Designing a minibinder against an NBR1-Ig-like domain

The target, an NBR1-Ig-like domain-containing protein from Thermomonosporaceae: MRASNPPAAPPRHRGDAATFIADITLPDCTRVGTGKTVTKVWRLKNSGKVPWEGYSLRRIDVPQRADQCQTISDVPIDDTRPGKMVDIRTDITTPRKPGLCYVRFKMVDASGKVAFPGSRPVNFQIIVQ

The starting binder, 88 residues long: NKMSAEQLEQLEKNPKDYRALLMSVFKEMIEVLKEEGDSEEILELIAEIKKMMKKISKLSDKEFVKFVKKNYKGIEKMLKKFSEIKNQ

Predicted starting complex, target first:
Amino acid sequence: MRASNPPAAPPRHRGDAATFIADITLPDCTRVGTGKTVTKVWRLKNSGKVPWEGYSLRRIDVPQRADQCQTISDVPIDDTRPGKMVDIRTDITTPRKPGLCYVRFKMVDASGKVAFPGSRPVNFQIIVQ
Amino acid sequence: NKMSAEQLEQLEKNPKDYRALLMSVFKEMIEVLKEEGDSEEILELIAEIKKMMKKISKLSDKEFVKFVKKNYKGIEKMLKKFSEIKNQ
Repeated sequence: MRASNPPAAPPRHRGDAATFIADITLPDCTRVGTGKTVTKVWRLKNSGKVPWEGYSLRRIDVPQRADQCQTISDVPIDDTRPGKMVDIRTDITTPRKPGLCYVRFKMVDASGKVAFPGSRPVNFQIIVQ
Repeated sequence: NKMSAEQLEQLEKNPKDYRALLMSVFKEMIEVLKEEGDSEEILELIAEIKKMMKKISKLSDKEFVKFVKKNYKGIEKMLKKFSEIKNQ
């Protein structure tokens, strides 16, 4: 018997939820020069019931190709209580080669496990030129 | 939207470099789209990008400059469609 479309995977912790609010810096397709370091800021909301303590955004586009934007692997997220917003900041270093940088991150809990396996990755998308 | 003065200068002074930039961006867009899925919308955009890449690869530098100036809005629409798909 064929089931209907399965629901998105639940959060790792019951009642946990995140809502993307805004790209505070570097909206999609922002043009950045080669060999530059710029700061990406995402704003997210803890829209669930689980406090975020020791959470990070983990880069999933790995290994980091030399012709791609370089970042740290785990971007720390400040402790964030349910209902509160948080700005998550990381430096991006653009390569010497012009092109598109599209880099994705998944939120992980303090143990390093993906918190929202059914959610789209957080990302940045810039044009290096 | 129209090209900025800086973009126009780069295109006219360094058309080979500008062509390489566009080709690199388009190649990466296709790779990202393939990872996003195989919906009709995704497949149509990939085909549109491939058609654009084929067209510009055959142009002389002078023809390329003219083509980009004429088709800048279409190129920007392609980038917007890409951004919208990945942010669904």

The site spans target strands carrying R31, G99, L100, Y102, R104, N123, Q125 and I127, and loops carrying D28, C29, R65, Q68, P98, R120 and Q129. It mixes nonpolar surface with charged and polar side chains, and the binder meets it mainly through helices 2 and 4. Every structure and outcome here is a prediction, with no laboratory measurement behind it. Each trial makes substitutions in the working design, the best binder up to that point, and is compared with it.

1. How does E28D stack up against the working design on predicted binding? Roughly level, so the working design stays. In helix 2, the binder's E28 forms a salt bridge with target R65, hydrogen-bonds to Q68 and rests on L100. The shorter aspartate gives up R65 and Q68 but keeps L100 and hydrogen-bonds to its backbone, which may make up the difference.

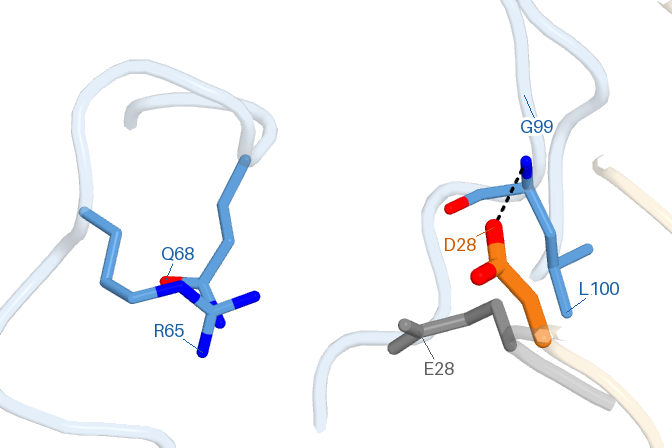
E28D near target R65, Q68, G99 and L100, with the old side chain gray, the new one orange and target residues blue. These views use one predicted model apiece and draw its polar contacts as dashes; the text counts only contacts that most of the models share.

2. Should Q10E with F82A be considered an upgrade or a downgrade? A predicted downgrade, and neither is kept. The binder's Q10, in helix 1, only grazes target Q129, while F82, in helix 4, lies against target L100 and Q125. The variant has no reliable modelled placement. Removing the ring's nonpolar bulk is a plausible cause, but the new charge could also contribute.

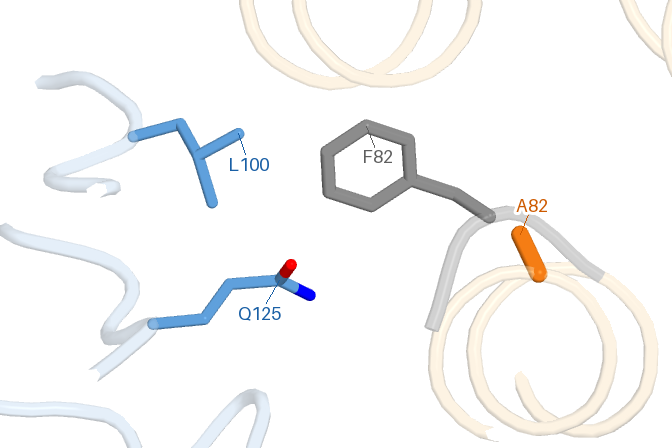
F82A beside target L100 and Q125.

3. Is E76I expected to enhance or reduce affinity? It is expected to reduce it, and is dropped. The binder's E76, in helix 4, forms a salt bridge with target R31. Isoleucine cannot pair with that charge, and the complex can no longer be modelled with confidence, which suggests that the bridge helps position the helix.

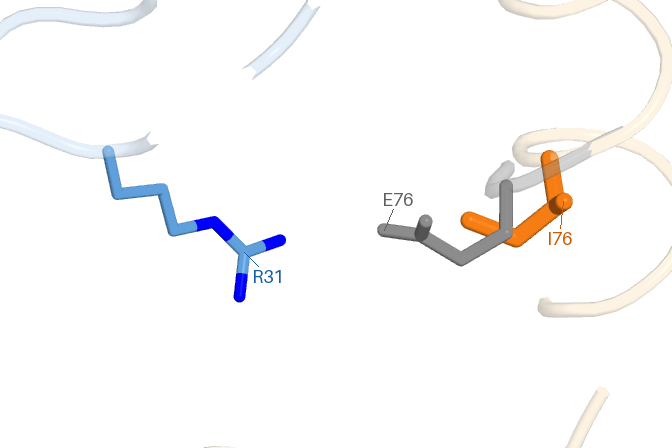
E76I beside target R31.

4. Is predicted binding gained or reduced with E36Q? Neither, and E36 stays. This helix 2 glutamate has no steady partner on the target at this stage, and glutamine merely brushes target Y102. The charge seems to matter little in this design.

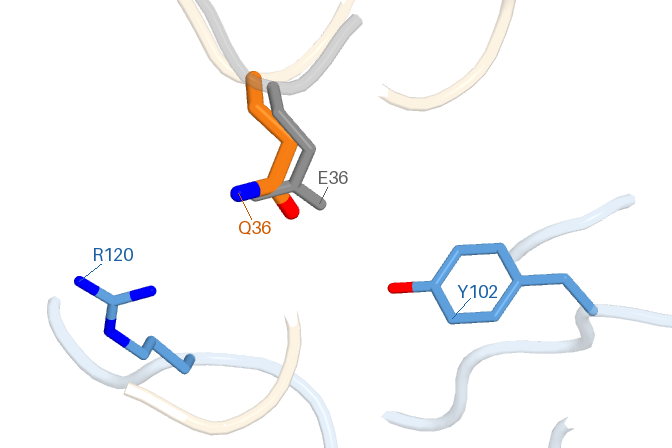
E36Q near target Y102 and R120.

5. What does M29Q do to how well the binder recognises the target? Predicted recognition looks essentially the same, and M29 remains. The helix 2 methionine skims target L100, and glutamine skims L100 and Q125. Nearby, the binder's S24, V25 and E28 lose their links to target P98, G99 and R65 respectively, at no apparent overall cost.

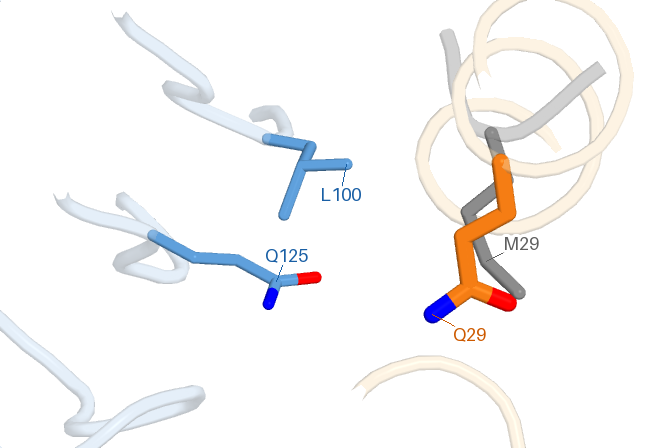
M29Q near target L100 and Q125.

6. How does L21F compare with the working design on predicted binding? Far ahead, and it becomes the working design. In helix 2, the binder's L21 sits against target P98 and Q129. Phenylalanine keeps both and extends to G99 and I127. The broad, flat ring probably covers this largely nonpolar patch more fully than leucine can.

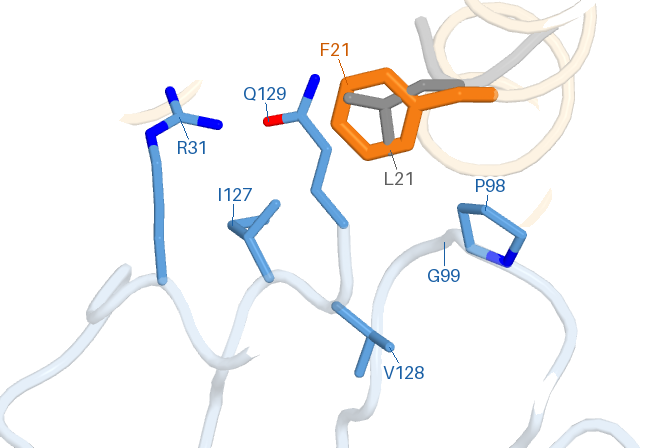
L21F among target R31, P98, G99, I127, V128 and Q129.

7. Does F21L with S83R count as a step up or a step down? A large predicted step down, so both are discarded. The pair removes the ring from target P98, G99, I127 and Q129, and replaces the helix 4 serine that hydrogen-bonds to target D28. No dependable binding arrangement emerges. The reversal presumably gives back the previous gain, but the starting binder does dock with L21, so the bulky arginine probably does harm too.

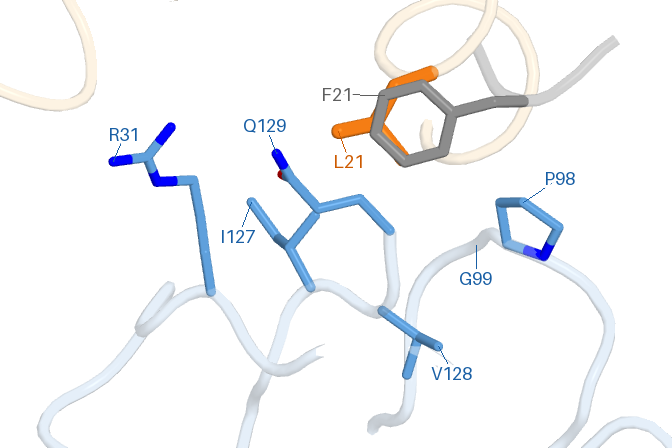
F21L among target R31, P98, G99, I127, V128 and Q129.

8. Should E28R be expected to raise or lower affinity? To raise it, and it is carried forward. Arginine keeps the glutamate's contacts with target Q68 and L100, packs against Q68 as well, and hydrogen-bonds to the backbone of Y102. It also puts a positive charge near target R65, but the binder's E31 takes over that salt bridge. The binder's K86 meanwhile gains a salt bridge to target D28 and a hydrogen bond to N123. Arginine's reach and these new pairings appear to outweigh the repulsion.

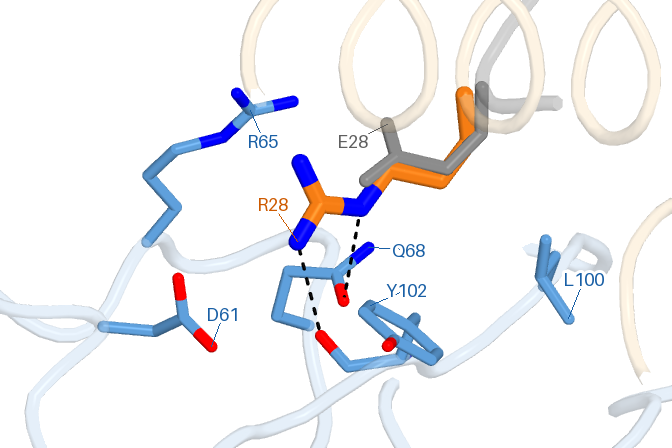
E28R among target D61, R65, Q68, L100 and Y102.

9. Does A5K gain or lose binding? Neither, by prediction, and it is not adopted. This helix 1 position makes no lasting contact with the target as alanine or as lysine, so the added charge has no evident partner.

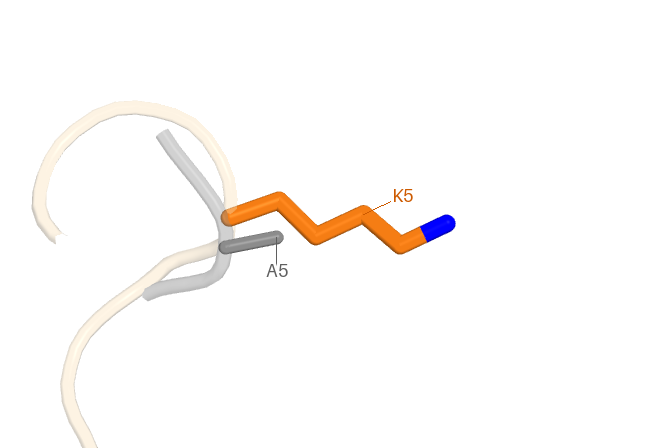
A5K, with no target residue close enough to be drawn.

10. How do F64L and K86V together affect recognition of the target? Predicted recognition improves, and both join the working design. Both lie in helix 4, where position 64 has no steady target contact before or after. Valine at 86 gives up lysine's bonds to target D28 and N123, keeps the backbone hydrogen bond to R120, and settles against Y102. The binder's L79 gains target C29 and its N87 gains N123, while F21 loses G99 and F82 loses Q125. A compact nonpolar group may suit the tyrosine ring, but L64 could be acting within the binder's fold, so the credit cannot be divided.

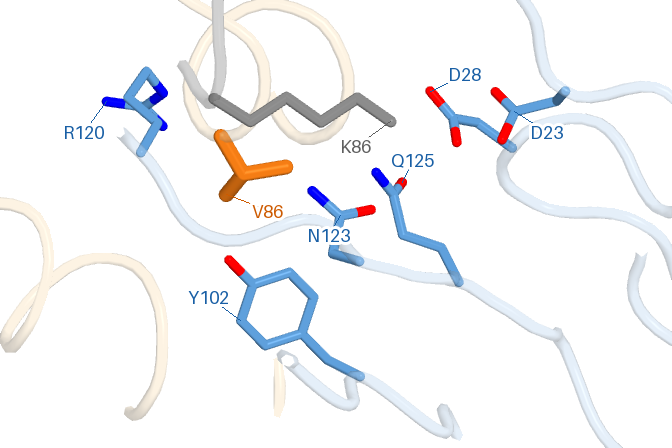
K86V among target D23, D28, Y102, R120, N123 and Q125.

11. Where does Y72F stand against the working design on predicted binding? About level, so Y72 stays. This helix 4 tyrosine hydrogen-bonds to target R31, whereas phenylalanine, lacking the hydroxyl, makes only slight contact. The bond seems dispensable, perhaps because the binder's E76 also holds that arginine.

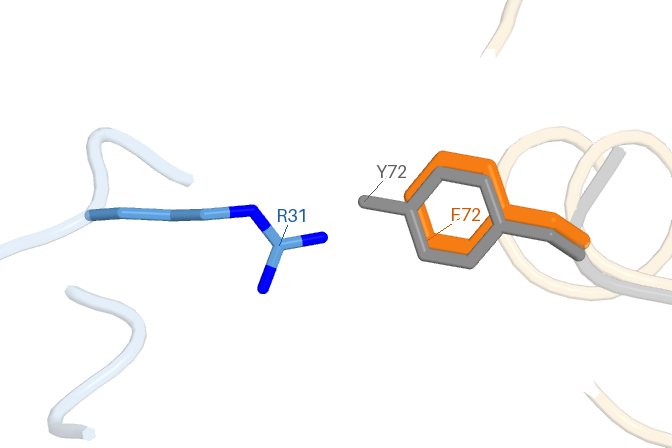
Y72F beside target R31.

12. Would V25F be an upgrade or a downgrade? A predicted downgrade, and it is set aside. The binder's V25, in helix 2, nestles against target G99 and L100. Phenylalanine keeps both and adds I127, and the binder's F21 regains G99. These extra contacts do not explain the decline, though a large ring might strain a spot where valine already fits.

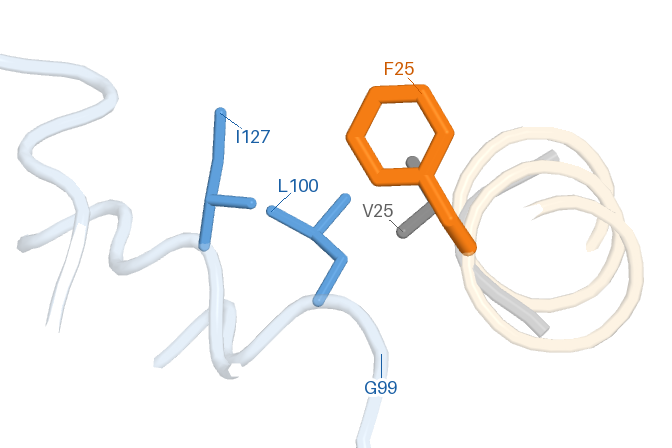
V25F against target G99, L100 and I127.

13. Is Q88T expected to be affinity-enhancing or affinity-reducing? Neither, and Q88 is retained. The binder's last residue, in the loop after helix 4, hydrogen-bonds to target R120 through its backbone. Threonine does the same, as suits a contact that does not rely on the side chain.

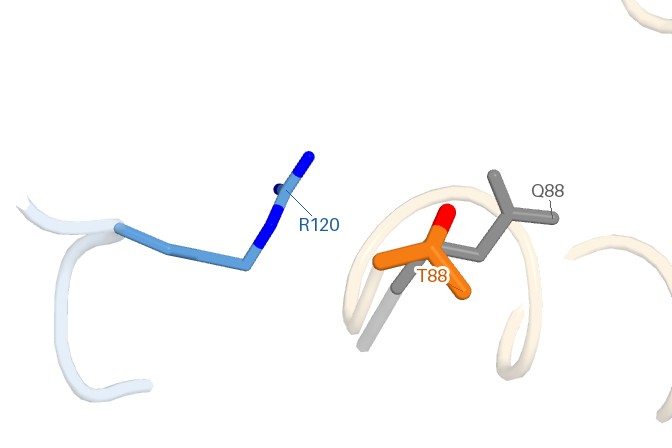
Q88T beside target R120.

14. With F82L, is predicted binding gained or reduced? It is about unchanged, and F82 stays. The helix 4 ring rests on target L100, while leucine only lightly touches L100 and Q125. The binder's S83 gains packing against target D28 but loses its hydrogen bond to Q125, and L79 leaves target C29. An aromatic ring is apparently unnecessary here, although the earlier alanine variant leaves it doubtful that a much smaller residue would serve.

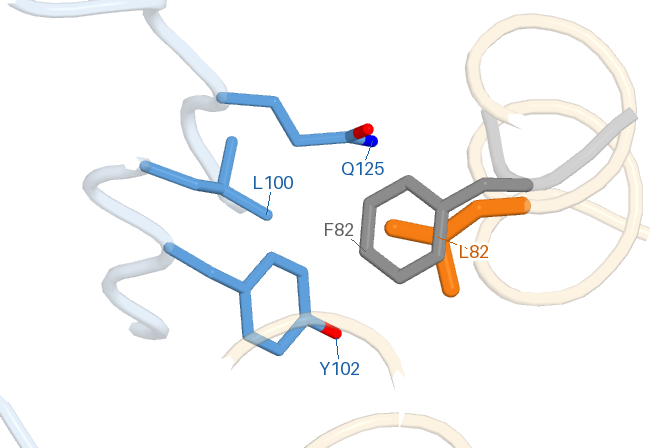
F82L near target L100, Y102 and Q125.

15. What is the effect of R28Y with M29Q on recognition? Predicted recognition suffers, and neither is kept. Tyrosine lies against target R65, Q68, L100 and Y102 and preserves the bond to the Y102 backbone, but loses arginine's hydrogen bond to Q68. Position 29 still just skims target L100. The binder's F21 regains target G99, and L79 loses C29. Since M29Q alone changed little in an earlier design, the tyrosine is the likelier cause.

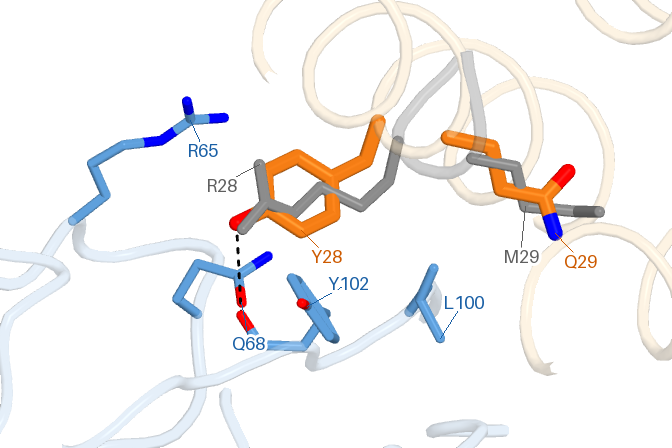
R28Y and M29Q near target R65, Q68, L100 and Y102.

16. How does R28W measure up to the working design on predicted binding? Far behind, so R28 remains. Tryptophan still packs against target Q68 and L100, but the hydrogen bonds to Q68 and the Y102 backbone both disappear, and the binder's L79 slips off target C29. Relieving the repulsion from target R65 does not compensate. A slender, flexible hydrogen-bond donor seems to fit here better than a rigid ring.

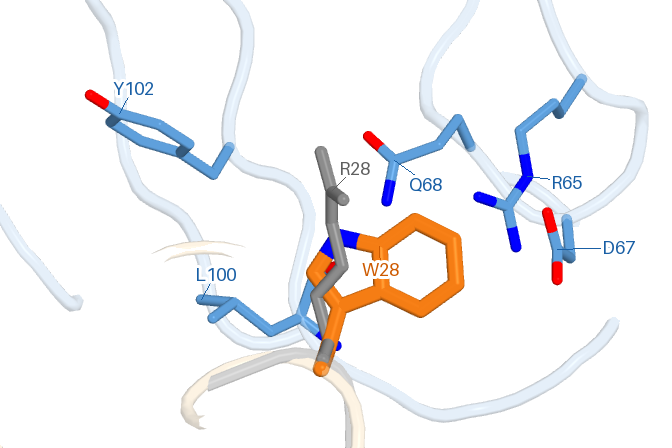
R28W among target R65, D67, Q68, L100 and Y102.

17. Should S24T be counted as a move up or down? It is predicted to be essentially a lateral move, and is not taken up. The binder's S24, in helix 2, hydrogen-bonds to the backbone of target P98. Threonine, with its extra methyl group, leans on G99 instead, apparently an even trade.

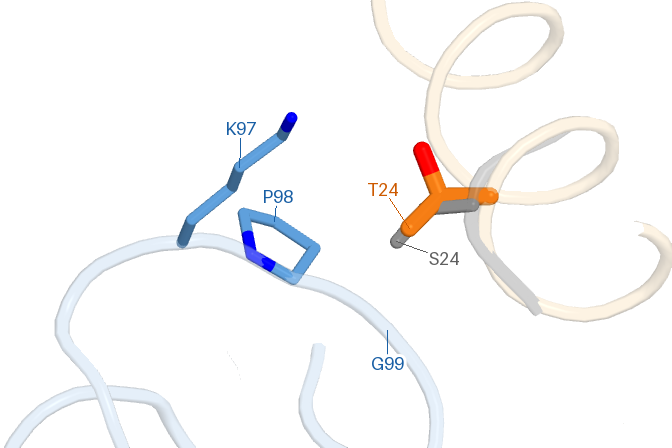
S24T near target K97, P98 and G99.

18. Are M29D and E31Q together expected to enhance or reduce affinity? To reduce it sharply, and both are dropped. In helix 2, aspartate puts a charge where methionine grazed the nonpolar target L100, and glutamine removes the charge that paired with target R65. The variant cannot be placed on the target with confidence. Either could be responsible: aspartate favors helices poorly, and without E31 the repulsion between binder R28 and target R65 may go unbalanced.

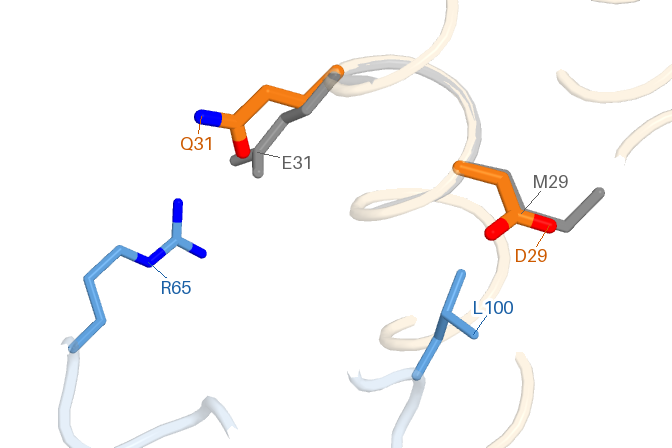
M29D and E31Q laid onto the earlier design's pose, near target R65 and L100.

19. Is binding gained or reduced with I85V? Neither, as modelled, and I85 stays. Isoleucine and valine alike make only glancing contact with target R120 from helix 4. The binder's L79 loses target C29 and I127, with no clear effect on the outcome.

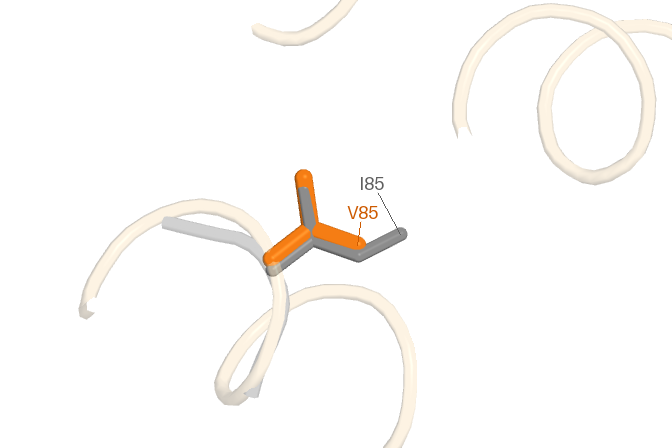
I85V, with no target residue near enough to be drawn.

The best design overall carries L21F, E28R, F64L and K86V. It is predicted to bind far better than the starting binder, with a confidently modelled interface.

Its sequence: NKMSAEQLEQLEKNPKDYRAFLMSVFKRMIEVLKEEGDSEEILELIAEIKKMMKKISKLSDKELVKFVKKNYKGIEKMLKKFSEIVNQ

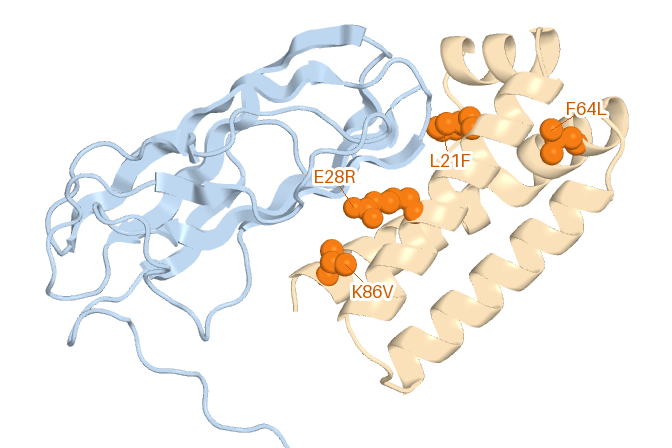
The final complex, with the target pale blue, the binder pale orange and the side chains that differ from the start as orange spheres.

What does this target want from a binder? Along helix 2, the predictions favor an aromatic ring at 21 over target P98, I127 and Q129, and a compact nonpolar residue at 25 against G99 and L100. At 28 they favor arginine, reaching target Q68 and the Y102 backbone, with glutamate at 31 to pair with target R65. The binder's V32 and E35 meet target Y102 and R104, though neither was varied.

Along helix 4, they favor an acid at 76 for target R31, phenylalanine or leucine at 82 near L100, and serine at 83 for D28 and Q125. Valine at 86 against target Y102 is favored in combination with L64. Binder positions 5, 24, 36, 72, 85 and 88 each tolerate the substitution tried.

The predictions weigh against large rings at 25 or 28 and against a nonpolar replacement for E76. They also advise caution with A82, R83, E10, D29 and Q31 in the binder, each seen only in a pair that fared worse. Touching more of the target is not enough: the favored side chains match their patch in size, shape and hydrogen bonding.